The target is an ABM domain-containing protein from an unclassified Methylophaga.

Target sequence: MNKTDYVIDVAVFTVKEEFVAQLPTIRADLRQALKGFSGFLGLESLSPIGDSRIFVDLAKWDTMESVKVVAQAFESGDERFLPLMEAVEELNFMGYFQP

Starting binder sequence: DSAARWFVMRFAMMRLISRLRRLRRENPDSEELRRLLEEAEEWLREAEEAVARGDDIEEIVRRLREHRRELEERLREV

All structures and changes in binding described here come from computation, not experiment.

What does p.Arg10Glu do in the binder's first helix? It is predicted to destabilize the complex severely. In the starting design, which is the reference, Arg10 hydrogen-bonds to the backbone of target Val88 and Glu89, despite lying near the positively charged target Lys16. With glutamate, no reliable binding arrangement emerges. A carboxylate cannot donate hydrogen bonds as arginine does, which probably outweighs any relief from repulsion.

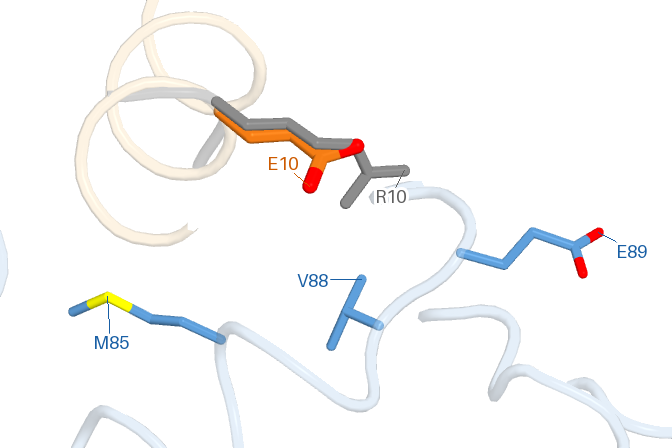
The p.Arg10Glu variant is laid onto the earlier pose, with the old side chain gray, the new one orange, and target Met85, Val88 and Glu89 blue. These views use one predicted model apiece and draw its polar contacts as dashes; the description keeps to bonds found in a majority of the models.

How does p.Phe7Ile, in the same helix, compare with the reference? This mutation is predicted to stabilize the complex. Phe7 rests against target Glu86, whereas isoleucine also reaches Leu82 and Met85 on that target helix. The compact, branched side chain seems to fit this nonpolar patch better than a flat ring does. The variant becomes the reference.

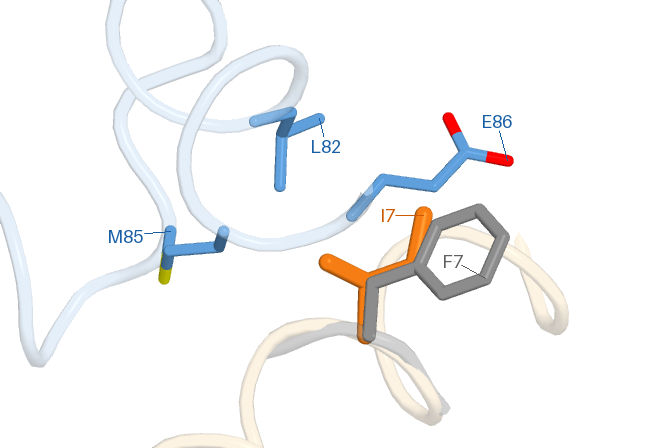
Binder p.Phe7Ile is shown with target Leu82, Met85 and Glu86.

What happens when p.Ile7Lys and p.Arg10Gln are made together? A large destabilization is predicted, and the binder has no dependable placement. Lysine puts a charge where Ile7 meets target Leu82 and Met85, while glutamine is shorter than the arginine that reaches the backbone of target Val88 and Glu89. Either mutation could be responsible, and neither is kept.

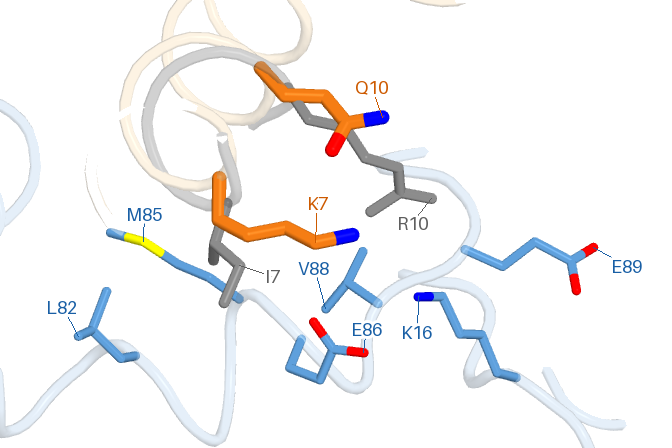
Binder p.Ile7Lys and p.Arg10Gln appear with target Lys16, Leu82, Met85, Glu86, Val88 and Glu89.

Farther along the first helix, what is the effect of p.Arg22Ile? The model predicts a more stable complex. Arg22 only grazes Phe93 and Met94 on a target strand, but isoleucine sits against Phe93. A hydrocarbon side chain is a natural partner for an aromatic ring, which plausibly explains the gain. Ile22 joins Ile7 in the new reference.

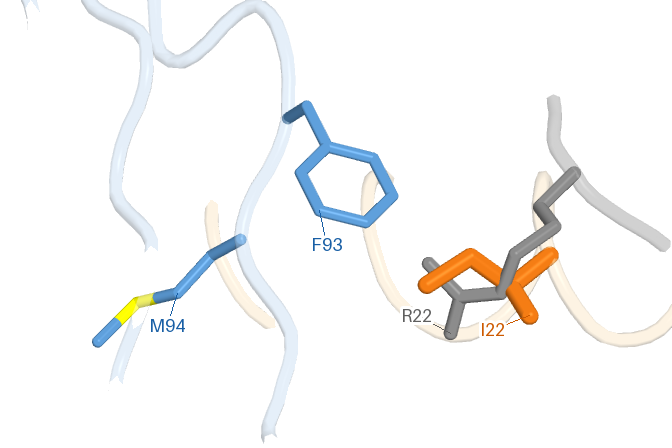
Binder p.Arg22Ile is shown beside target Phe93 and Met94.

How does the binder fare with both p.Met14Glu and p.Ser18Thr? The pair is predicted to destabilize the complex greatly, leaving no credible pose. In the reference, Met14 lies against target Val88 and Glu90, and Ser18 hydrogen-bonds to the backbone of target Met94. Glutamate might be repelled by Glu90, and threonine's extra methyl might disturb the hydrogen bond, but these effects cannot be separated. Both mutations are dropped.

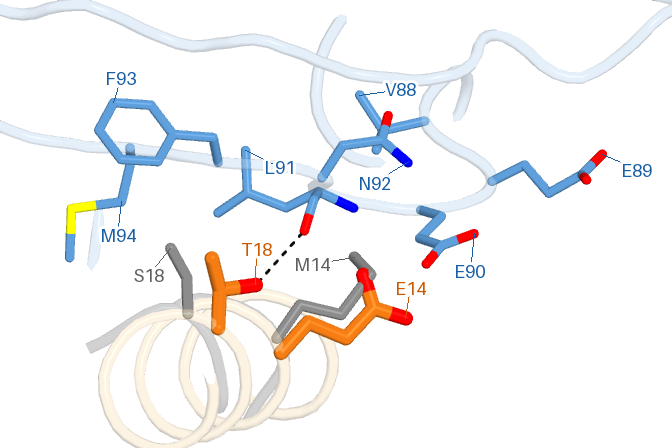
Binder p.Met14Glu and p.Ser18Thr are drawn with the target stretch from Val88 to Met94.

What follows from exchanging one positive residue for another in p.Arg21Lys? Predicted stability is essentially unchanged. Arg21 brushes target Glu90 and Leu91, while lysine forms a salt bridge with Glu90. The new pairing brings no evident gain, perhaps because water competes for charges at the edge of an interface. The reference keeps Arg21.

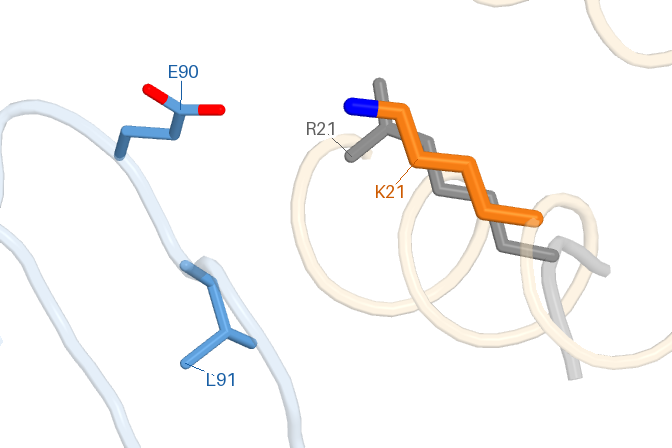
Binder p.Arg21Lys is shown with target Glu90 and Leu91.

What does p.Ser18Leu do? It is predicted to leave the complex about as stable as before. Serine's hydrogen bond to the target Met94 backbone gives way to leucine contacts with target Leu91, Phe93 and Met94. Nearby, binder Met14 loses touch with Glu90, and binder Arg15 leaves Leu91 and Met94 for Glu75. The added packing may simply offset what is lost. Ser18 stays.

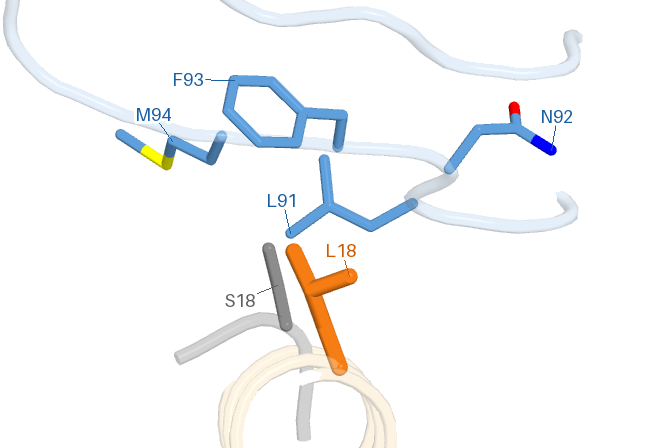
Binder p.Ser18Leu appears with target Leu91, Asn92, Phe93 and Met94.

How does a variant carrying p.Ala3Ser and p.Ile22Arg compare? It is predicted to destabilize the complex. Binder position 3 makes no lasting target contact with either residue. The restored Arg22 lies against target Phe93, as isoleucine does, and adds a hydrogen bond to the Met94 backbone, so the contacts alone do not explain the loss. The result agrees with the earlier preference for Ile22, though a contribution from Ser3 cannot be excluded. Neither mutation is retained.

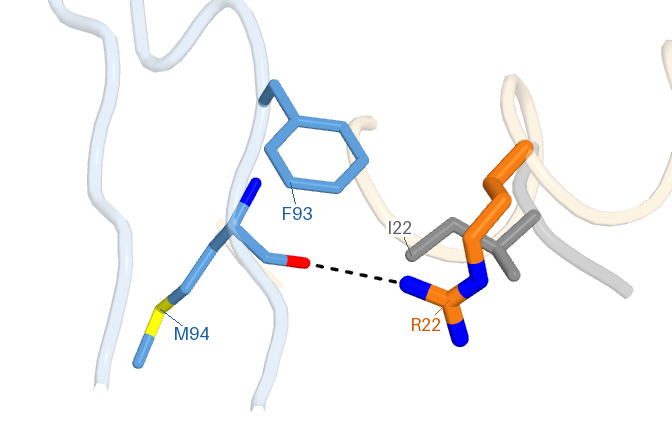
Binder p.Ile22Arg is shown with target Phe93 and Met94.

And what of p.Ile22Met at the same position? The model finds no appreciable change in stability. Methionine keeps the contact with target Phe93, suggesting that this site welcomes a nonpolar side chain without insisting on isoleucine's branched shape. Ile22 remains in the reference.

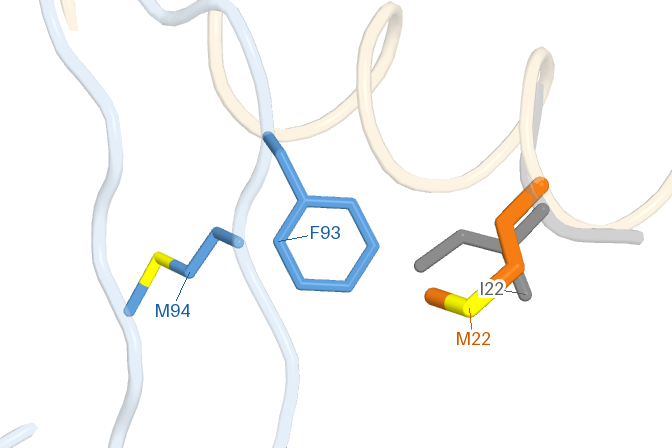
Binder p.Ile22Met is drawn next to target Phe93 and Met94.

What is the consequence of p.Arg10Gly? Strong destabilization is predicted, with no trustworthy pose for the binder. Glycine has no side chain to bond with the backbone of target Val88 and Glu89, and it also tends to loosen helices. Removing the positive charge near target Lys16 apparently does not compensate, and Arg10 is kept.

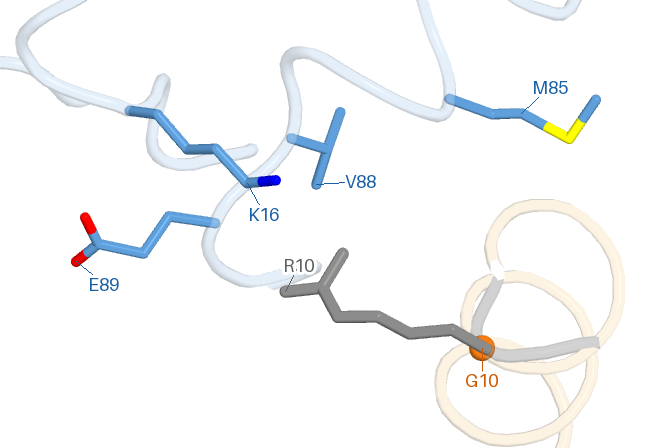
The p.Arg10Gly variant is laid onto the earlier pose, with target Lys16, Met85, Val88 and Glu89.

How does the complex respond to p.Arg15Met, in the binder's first helix? Its predicted stability hardly moves. Arg15 touches target Leu91 and Met94 in the reference, and methionine retains only the Met94 contact, while binder Met14 shifts from target Val88 to Leu91. Arginine's charge seems dispensable here, but with nothing gained, the mutation is not adopted.

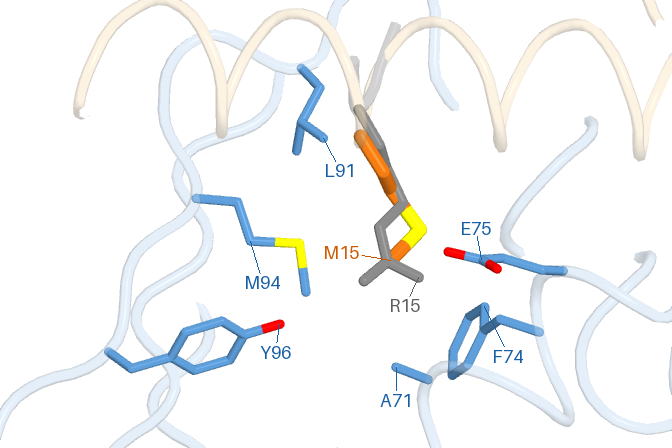
Binder p.Arg15Met is shown with target Ala71, Phe74, Glu75, Leu91, Met94 and Tyr96.

What about the shorter side chain of p.Arg15Ser? This is also predicted to be roughly neutral. Serine makes only a glancing contact with target Leu91 and none with Met94. Since arginine, methionine and serine perform alike, position 15 probably contributes little despite facing the target. The reference is unchanged.

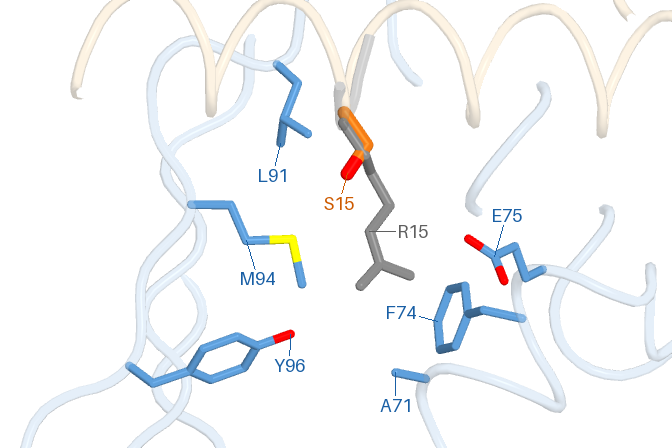
Binder p.Arg15Ser is shown with target Ala71, Phe74, Glu75, Leu91, Met94 and Tyr96.

What results from placing a branched hydrocarbon at position 10 with p.Arg10Val? The mutation is predicted to destabilize the complex sharply. The hydrogen bonds to target Val88 and Glu89 vanish, and the binder shifts, with Val10 meeting target Leu91. Binder Ile7 trades target Glu86 for Val88, Val8 trades Gly77 for Met85, and Phe11 trades Val88 for Leu91. These new nonpolar contacts seem a poor substitute for arginine's hold on the backbone, and the variant is discarded.

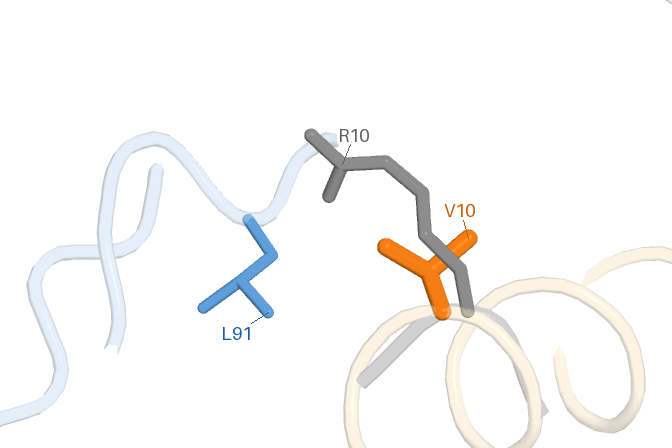
For p.Arg10Val, the old binder is laid onto the new pose, with target Leu91 drawn.

What difference does the extra carbon of p.Val8Ile make? A less stable complex is predicted. Val8, in the first helix, sits against Gly77 in a target loop, and isoleucine keeps that contact while also reaching target Leu82. More contact is not necessarily better: the larger residue may crowd a spot where the binder closely approaches the target's backbone. Isoleucine is not carried forward.

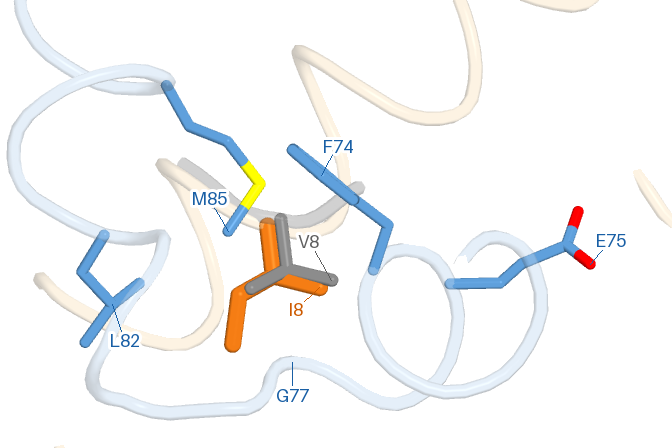
Binder p.Val8Ile appears with target Phe74, Glu75, Gly77, Leu82 and Met85.

How do p.Val8Thr and p.Met14Leu perform in combination? Together they are predicted to stabilize the complex. Threonine, similar in size to valine but more polar, preserves the contact with target Gly77. Leu14 only skims target Val88, Glu89 and Leu91, where Met14 lies against Val88 and Glu90. The contacts offer no clear reason for the gain, and neither mutation can be credited alone. Both enter the reference.

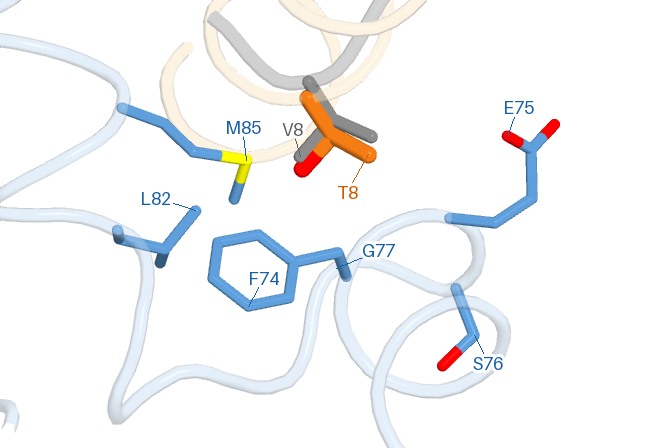
Binder p.Val8Thr is shown with target Phe74, Glu75, Ser76, Gly77, Leu82 and Met85.

What does the model make of p.Arg10Ala? It predicts a major loss of stability. Alanine has no persistent contact with the target, so the hydrogen bonds to Val88 and Glu89 are gone. Because alanine suits helices well, the missing arginine interactions are a likelier cause than a weakened helix, a reading that also fits glutamate, glycine and valine here. Arg10 stays.

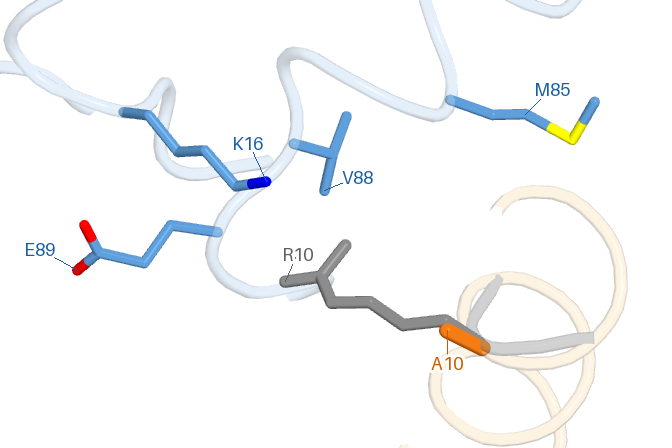
Binder p.Arg10Ala is drawn with target Lys16, Met85, Val88 and Glu89.

What happens with p.Ile7Ser? This mutation is predicted to destabilize the complex markedly. Ile7 nestles against target Leu82, Met85 and Glu86, which serine scarcely reaches. A small polar side chain presumably leaves this patch poorly covered. Together with the phenylalanine comparison, this suggests that both nonpolar bulk and shape matter, and Ile7 is retained.

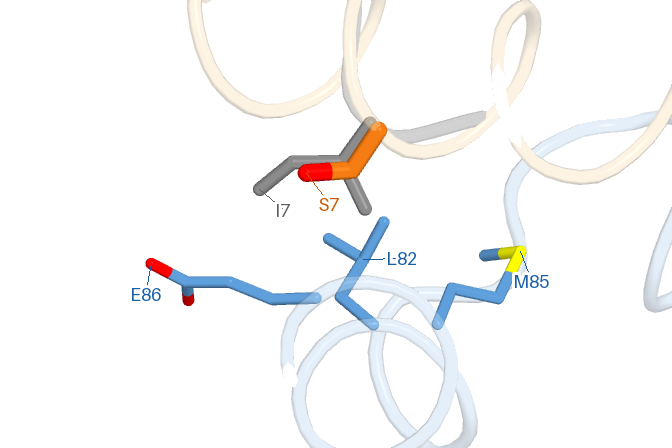
Binder p.Ile7Ser is shown with target Leu82, Met85 and Glu86.

The best design overall carries p.Phe7Ile, p.Val8Thr, p.Met14Leu and p.Arg22Ile. It is predicted to form a much more stable complex than the starting binder, and its interface is modelled with confidence.

Final binder sequence: DSAARWITMRFAMLRLISRLRILRRENPDSEELRRLLEEAEEWLREAEEAVARGDDIEEIVRRLREHRRELEERLREV

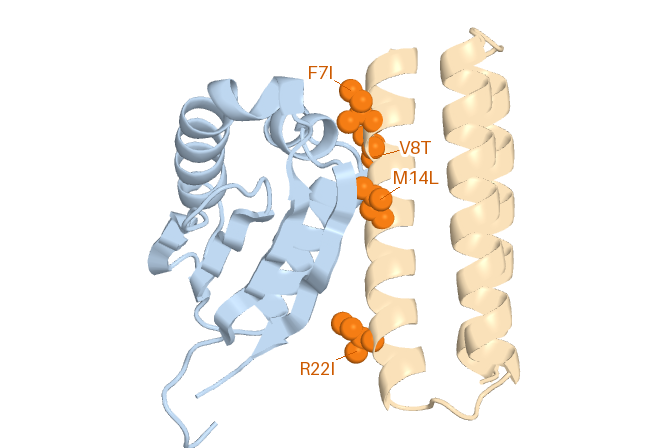
The final complex is shown with the target pale blue, the binder pale orange, and side chains that differ from the start as orange spheres.

The predictions favor a binder that lays one helix across the target's Leu82 to Met94 region, with arginine at position 10 bonding to the backbone of Val88 and Glu89. Every variant lacking that arginine is predicted to be far less stable, so its closeness to target Lys16 is no reason to replace it. Binder position 7 favors isoleucine against target Leu82, Met85 and Glu86, and position 22 favors isoleucine or methionine against target Phe93. Position 8, facing target Gly77, appears to suit a small residue, with threonine favored in combination with binder Leu14.

Binder Ala4 against target Leu82, Phe11 against target Phe74, Met85 and Val88, and a salt bridge from Arg68 in the third helix to target Glu75 also contribute to the modelled interface, though none is tested by mutation. There is more freedom at binder position 15, which accepts methionine or serine, at position 18, where leucine matches the hydrogen-bonding serine, and at position 21, where lysine matches the arginine that pairs with target Glu90 in the final design. The predictions argue against serine or phenylalanine at position 7, isoleucine at 8, arginine at 22, and Glu14 combined with Thr18, and against assuming that an added contact means a more stable complex.